User: The target is a RidA family protein from Armatimonadota.

Target sequence: MSKQAVYPNQGGAPVGGAPYTPAVKAGDTVYISGQLGLDPATGKPFEAFEAQVEGAIDGLRRLCEAAGGSLDSIVKTTVFLADLGQFSQLNTIYAKHFDGQVRPARSTFQVAALPLGAAVEIEAVAVIHGG

Starting nanobody, numbered sequentially along the chain: EVQLVESGGGLVQPGGSLRLSCAASGFTFSKYLMSWVRQAPGKGLEWVATITGDGKNTDYVDSVQGRFTISRDNAKKSLYLQMNSLRAEDTAVYYCARVGFYGAGGQGYFDKRGQGTLVTVSS

Structure prediction before any mutation:
Amino acid sequence: MSKQAVYPNQGGAPVGGAPYTPAVKAGDTVYISGQLGLDPATGKPFEAFEAQVEGAIDGLRRLCEAAGGSLDSIVKTTVFLADLGQFSQLNTIYAKHFDGQVRPARSTFQVAALPLGAAVEIEAVAVIHGG
Amino acid sequence: EVQLVESGGGLVQPGGSLRLSCAASGFTFSKYLMSWVRQAPGKGLEWVATITGDGKNTDYVDSVQGRFTISRDNAKKSLYLQMNSLRAEDTAVYYCARVGFYGAGGQGYFDKRGQGTLVTVSS
Repeated sequence: MSKQAVYPNQGGAPVGGAPYTPAVKAGDTVYISGQLGLDPATGKPFEAFEAQVEGAIDGLRRLCEAAGGSLDSIVKTTVFLADLGQFSQLNTIYAKHFDGQVRPARSTFQVAALPLGAAVEIEAVAVIHGG
Repeated sequence: EVQLVESGGGLVQPGGSLRLSCAASGFTFSKYLMSWVRQAPGKGLEWVATITGDGKNTDYVDSVQGRFTISRDNAKKSLYLQMNSLRAEDTAVYYCARVGFYGAGGQGYFDKRGQGTLVTVSS
């Protein structure tokens, strides 16, 4: 079984040389790198927690779409928080996006730090048939 | 619809100069980091330069540092690349690219790219 790289656009190379891929498809399964909610104008995290969560989920959605699926294709998420005190706020925002009959399995926990001082990072696994 | 259209490529002698332009439409141009990337014959894509939305910060791949200048005019929704002291190894198709996606570790990725403009540096 071969691995197929999934980029957010047609042949989207990274800015610089990161040693990882935005998403990798192996068979019907797509492994999606953790997404941060970064301001596109600056490359830094949005100030508001809600904006960071919305941005991270938007990143997941766009990679699913690039792989031929949708946000509904996600079967597992893992949410990393800098401050677990944000758990309830995360759930409120998250529930608006993952609102289907069978929501993804999820782990949520606090970490010591996230890249760029971000407040949240979300990774996912999706299943996309026929892709 | 997001569109990026490059122009200004052509044939130039070593040591010469070219200025590439990119016209952007269909999005709020000033809200995005923009980059130039290039693809030499038979090679993969290489990032060349990036500029922040407000135009205040730039970064370049080592091989073009000091020779190329990225700039933008947000009023005209245009991105530019001034290429000086051109060398044979600069021969490539140059693409205007929007950085609209950030992955793990804050790694930026291009979510839109133009059709490209060919630069040939040859005697």

Advisor: All structures and outcomes here come from comparing computed models, not from measurement.

User: What does Leu33Met/Gly108Phe do to the binder?

Advisor: Leu33 in CDR1 touches target Ala41 and Thr42 and shares a backbone hydrogen bond with Pro40; Gly108 in CDR3 shares one with target Val15. The mutant ranks better and becomes the current lead. Met33 keeps leucine's contacts and Phe108 finds no steady partner, so the contacts leave the gain unexplained.

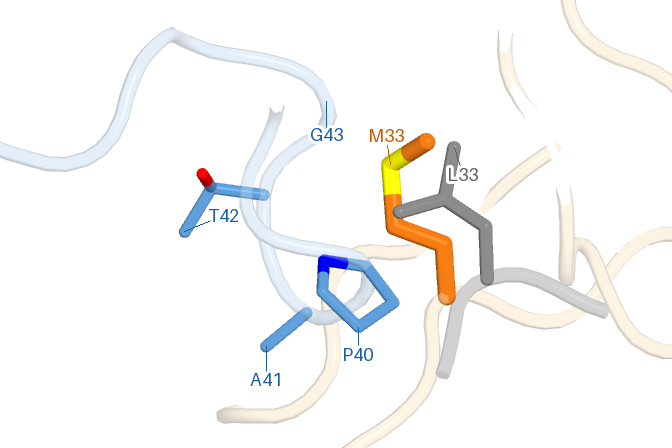
Leu33Met, with the old side chain gray, the new one orange, and target Pro40 through Gly43 blue. Dashes in these pictures mark polar contacts in a single prediction; only those that persist from model to model count as bonds in the text.

User: What about adding Tyr102Ile/Asp111Glu?

Advisor: In CDR3, Tyr102 rests on target Leu38 and Gly43, and Asp111 forms a salt bridge with target Arg62. This is expected to be a stronger binder, so both changes carry forward. Ile102 meets target Pro8, Pro22, Gln35, Gly59 and Leu63, a largely nonpolar patch that probably suits a compact, branched side chain. Glu111 keeps the bridge, and its backbone bonds to target Asn9. Either change could be responsible.

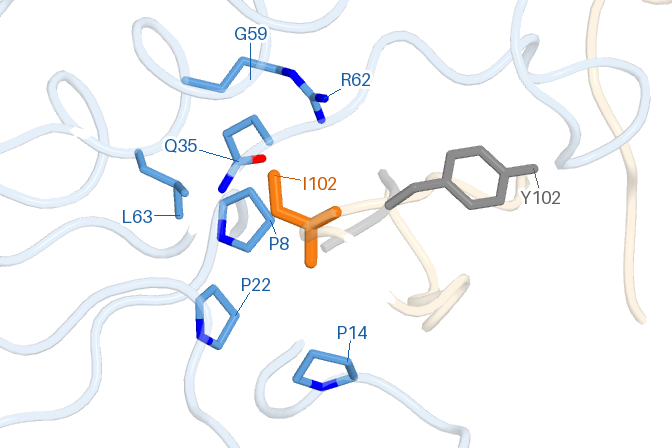
Tyr102Ile among target Pro8, Pro22, Gln35, Gly59 and Leu63.

User: And Met33Phe/Phe108Met?

Advisor: Met33 contacts target Pro40 through Thr42, while Phe108 now both packs against and bonds to target Val15. The pair ranks worse than the current lead. Met108 only grazes target Pro14, and binder Phe33 and Gly53 lose their backbone bonds to target Pro40 and Ala41. A rigid ring at 33 may crowd that loop, though losing target Val15 at 108 could also matter.

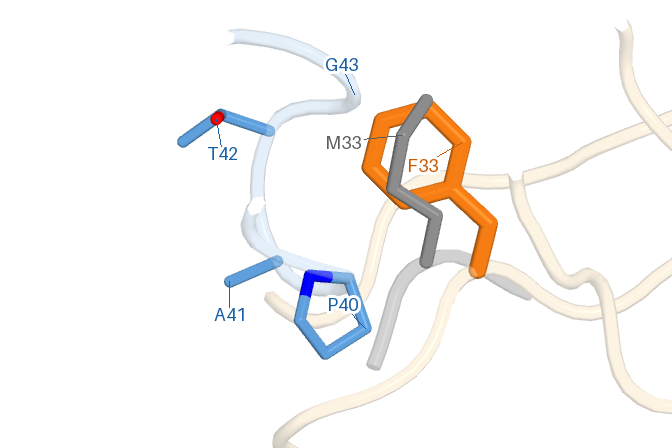
Met33Phe beside target Pro40 through Gly43.

User: How does Met33Leu/Phe108Gly compare?

Advisor: This restores the starting residues at those same two contact sites, and it ranks worse. Both backbone bonds survive, but Leu33 no longer packs against target Ala41, nor Gly108 against target Val15. Side-chain packing seems to add something beyond the backbone pairing.

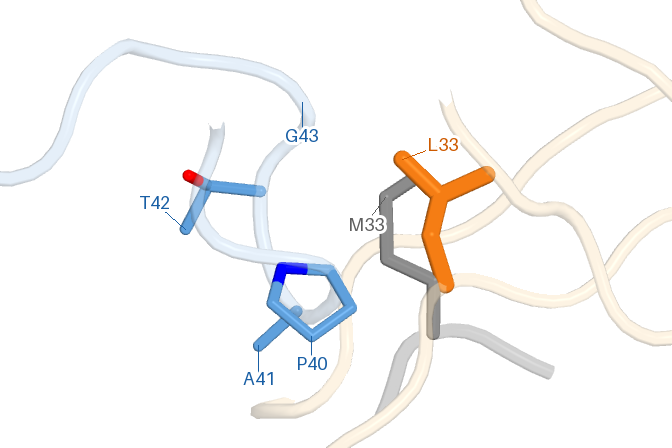
Met33Leu beside target Pro40 through Gly43.

User: What happens with Ala104Glu?

Advisor: Ala104 in CDR3 touches target Leu36 and pairs its backbone with target Gly34. Glutamate ranks better and joins the current lead. It reaches target Pro115 and Glu121, its backbone bonds to target Tyr20, and binder Gly103 gains a backbone bond to target Leu36. These gains apparently outweigh the nearby negative charge of Glu121.

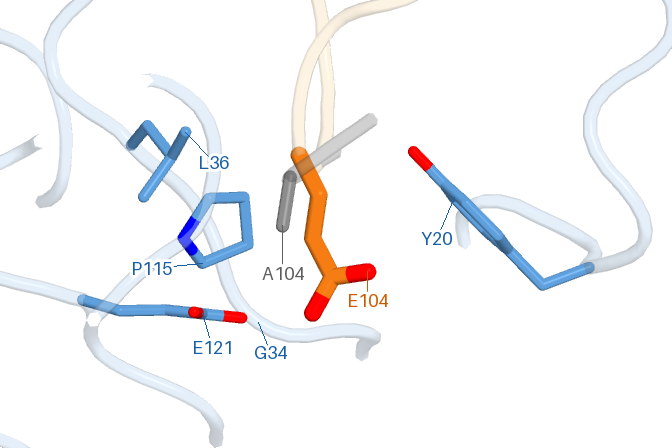
Ala104Glu among target Tyr20, Gly34, Leu36, Pro115 and Glu121.

User: And Gly53Ile?

Advisor: Gly53 in CDR2 has a backbone bond with target Ala41. A weaker binder is expected. Ile53 touches Ala41 but loses the bond, and binder Met33 lets go of target Pro40 and Thr42. The added bulk probably holds this loop away.

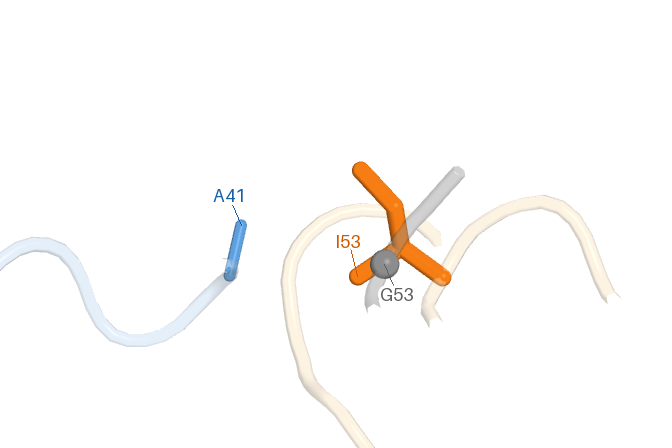
Gly53Ile next to target Ala41.

User: What about Phe101Tyr/Glu111Asp?

Advisor: Phe101 in CDR3 covers target Leu38, Pro40 and Gly43; its backbone and the Glu111 side chain both engage target Arg62. The mutant ranks worse, and the binder shifts. Tyr101 moves to target Pro8, Gln35 and Arg62, apparently displacing binder Ile102, while the shorter Asp111 loses the salt bridge. Both could contribute.

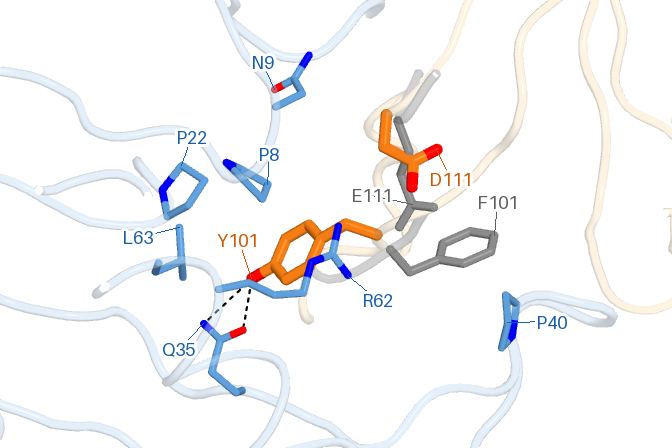
Phe101Tyr/Glu111Asp with target Pro8, Asn9, Gln35 and Arg62.

User: How does Ile102Tyr/Glu104Ser fare?

Advisor: Ile102 occupies the patch around target Pro8 and Leu63, and Glu104 lies against target Pro115 and Glu121. It ranks worse. Tyr102 settles on target Pro14, Tyr20 and Pro22, perhaps too large for isoleucine's place. Ser104 bonds to target Gly34 and Glu121, but binder Gly103 loses its bonds to target Gln35 and Leu36.

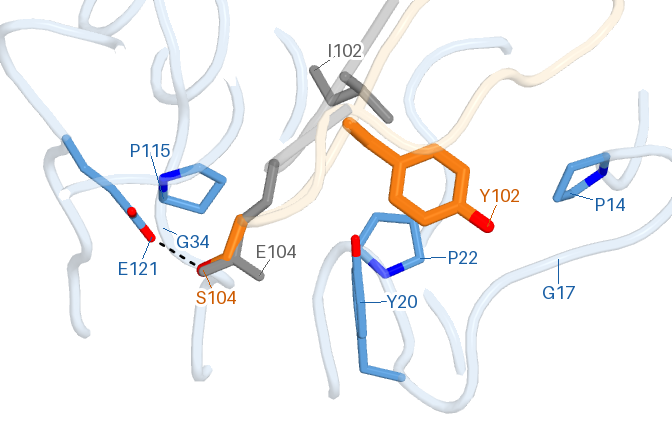
Ile102Tyr/Glu104Ser with target Pro14, Tyr20, Pro22, Gly34 and Glu121.

User: And Glu104Ile/Phe108Leu?

Advisor: Glu104 reaches target Pro115 and Glu121, while Phe108 holds target Val15. The prediction is a weaker binder. Ile104 turns to target Tyr20 and Pro22, and Leu108 gives up Val15 for glancing contacts. Hydrophobicity alone seems a poor substitute for reach and shape.

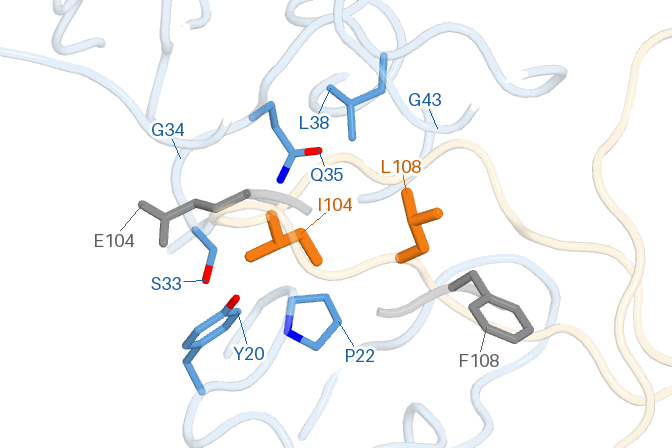
Glu104Ile/Phe108Leu with target Tyr20, Pro22, Leu38 and Gly43.

User: What does Phe101Tyr do alone?

Advisor: Phe101 sits on target Leu38, Pro40 and Gly43. Adding the hydroxyl is enough to rank worse. Tyr101 keeps the other contacts but loses Pro40, suggesting that this surface prefers a wholly nonpolar ring.

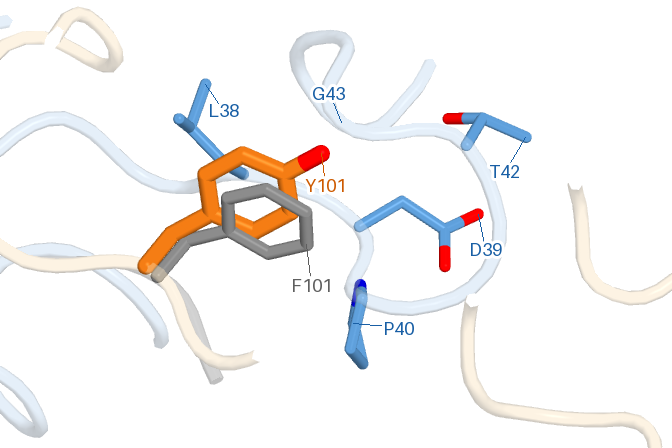
Phe101Tyr beside target Leu38, Pro40 and Gly43.

User: What about Tyr109Phe/Phe110His?

Advisor: In CDR3, Tyr109 lies across target Tyr7, Pro8, Asn9, Ala13, Pro14 and Pro22; Phe110 touches target Val15 and bonds through its backbone to Asn9. The ranking is about the same, so the current lead stays. Phe109 retains most of the packing, while His110 only brushes Val15. The hydroxyl at 109 looks dispensable, and binder Trp47, now touching target Val15, may compensate at 110.

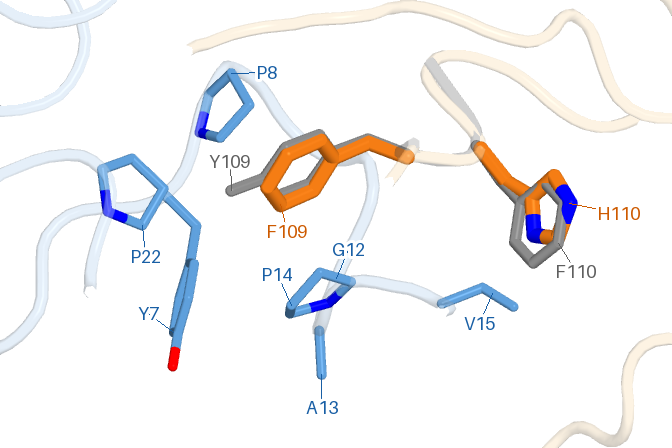
Tyr109Phe/Phe110His with target Tyr7, Pro8, Pro14, Val15 and Pro22.

User: And Glu104Leu/Gln107Met?

Advisor: Glu104 contacts target Tyr20, Pro115 and Glu121; Gln107 in CDR3 rests on target Pro14, Ala18 and Tyr20, hydrogen-bonding to the last. This mutant ranks worse. Both replacements pack broadly, but Leu104 misses Pro115 and Met107 lacks the hydrogen bond. Polar tips may suit this region, though the two effects cannot be separated.

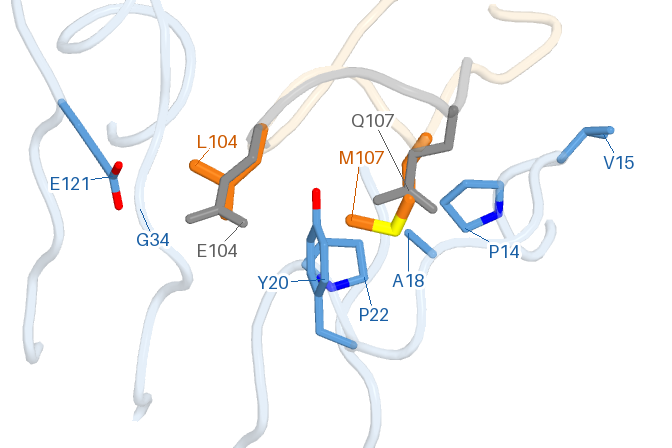
Glu104Leu/Gln107Met with target Pro14, Ala18, Tyr20, Gly34 and Glu121.

User: How about Ser30Glu?

Advisor: Ser30 in CDR1 scarcely reaches target Ala41. The ranking is essentially unchanged, and serine stays. Glu30 is just as peripheral, which probably explains why its charge matters little.

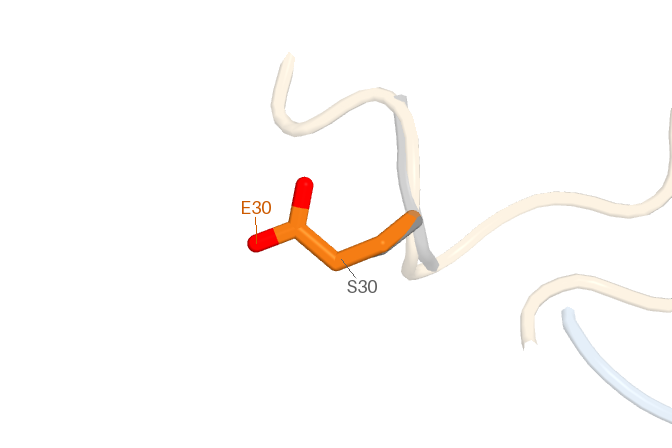
Ser30Glu, with no target residue close enough to draw.

User: What happens with Ile102Leu/Glu104Asp?

Advisor: Ile102 spans target Pro8, Pro22, Gln35, Gly59 and Leu63, and Glu104 touches target Pro115 and Glu121. The mutant is expected to be a weaker binder. Leu102 keeps only its proline contacts, whereas Asp104 retains its partners and adds bonds to target Tyr20 and Gly34. Poorer fit at 102 is plausible, but binder Gln107 also loses its bond to target Tyr20.

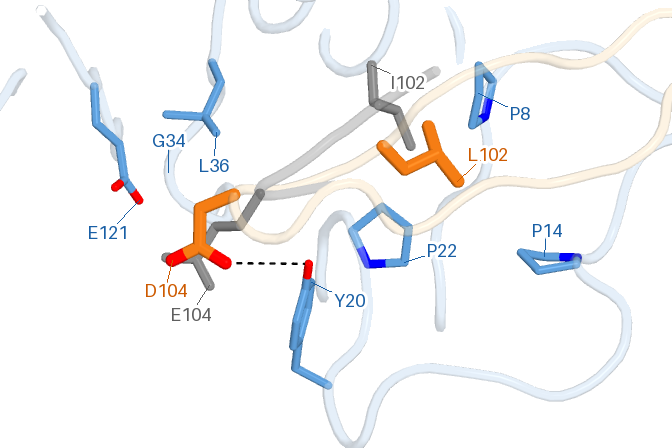
Ile102Leu/Glu104Asp with target Pro8, Tyr20, Pro22, Gly34 and Glu121.

User: And Gly53Ala/Tyr109Ile?

Advisor: Gly53 bonds to target Ala41, and Tyr109 covers the surface around target Tyr7, Pro14 and Pro22. Together the changes rank worse. Ala53 preserves the bond, but Ile109 touches only target Gly11 and Pro14. Losing the broad ring is the likelier cause, although neither change appears alone.

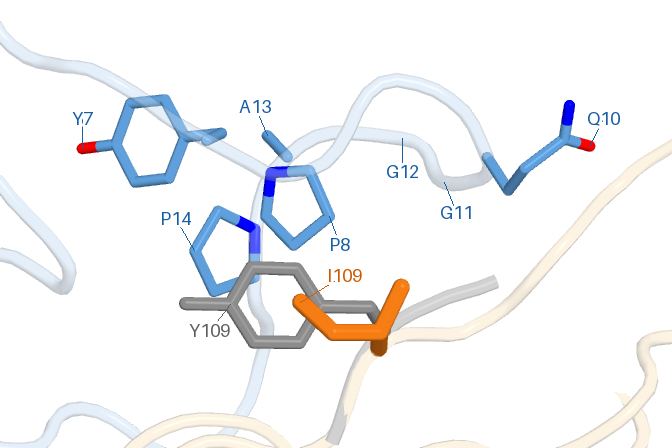
Tyr109Ile beside target Tyr7, Pro8, Gly11 and Pro14.

User: Which design ranks best overall?

Advisor: The one carrying Leu33Met/Tyr102Ile/Ala104Glu/Gly108Phe/Asp111Glu, which ranks far better than the start and has a confidently predicted interface.

Its sequence: EVQLVESGGGLVQPGGSLRLSCAASGFTFSKYMMSWVRQAPGKGLEWVATITGDGKNTDYVDSVQGRFTISRDNAKKSLYLQMNSLRAEDTAVYYCARVGFIGEGGQFYFEKRGQGTLVTVSS

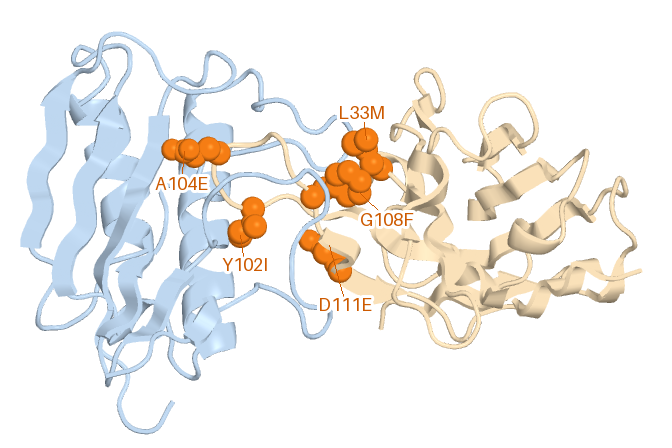
The final complex, with the target pale blue, the binder pale orange, and side chains that differ from the start as orange spheres.

User: What does this target want from a binder?

Advisor: The predictions favor an interface carried mainly by CDR3, with well-fitted nonpolar side chains: Phe101 on target Leu38 and Pro40, Ile102 between target Pro8 and Leu63, Phe108 on target Val15, and an aromatic ring at 109. Polar contacts complete it, with Gln107 bonding to target Tyr20, Glu111 pairing with target Arg62, and the long Glu104 reaching target Pro115. Along the target's Pro40 to Thr42 loop, they favor flexible Met33 and a tiny residue at 53, preserving the backbone bonds.

Single changes argue against bulk at 53 and a hydroxyl at 101. Less directly, paired changes argue against a ring at 33, tyrosine or leucine at 102, bulky nonpolar residues at 104, and giving up the rings at 108 or 109.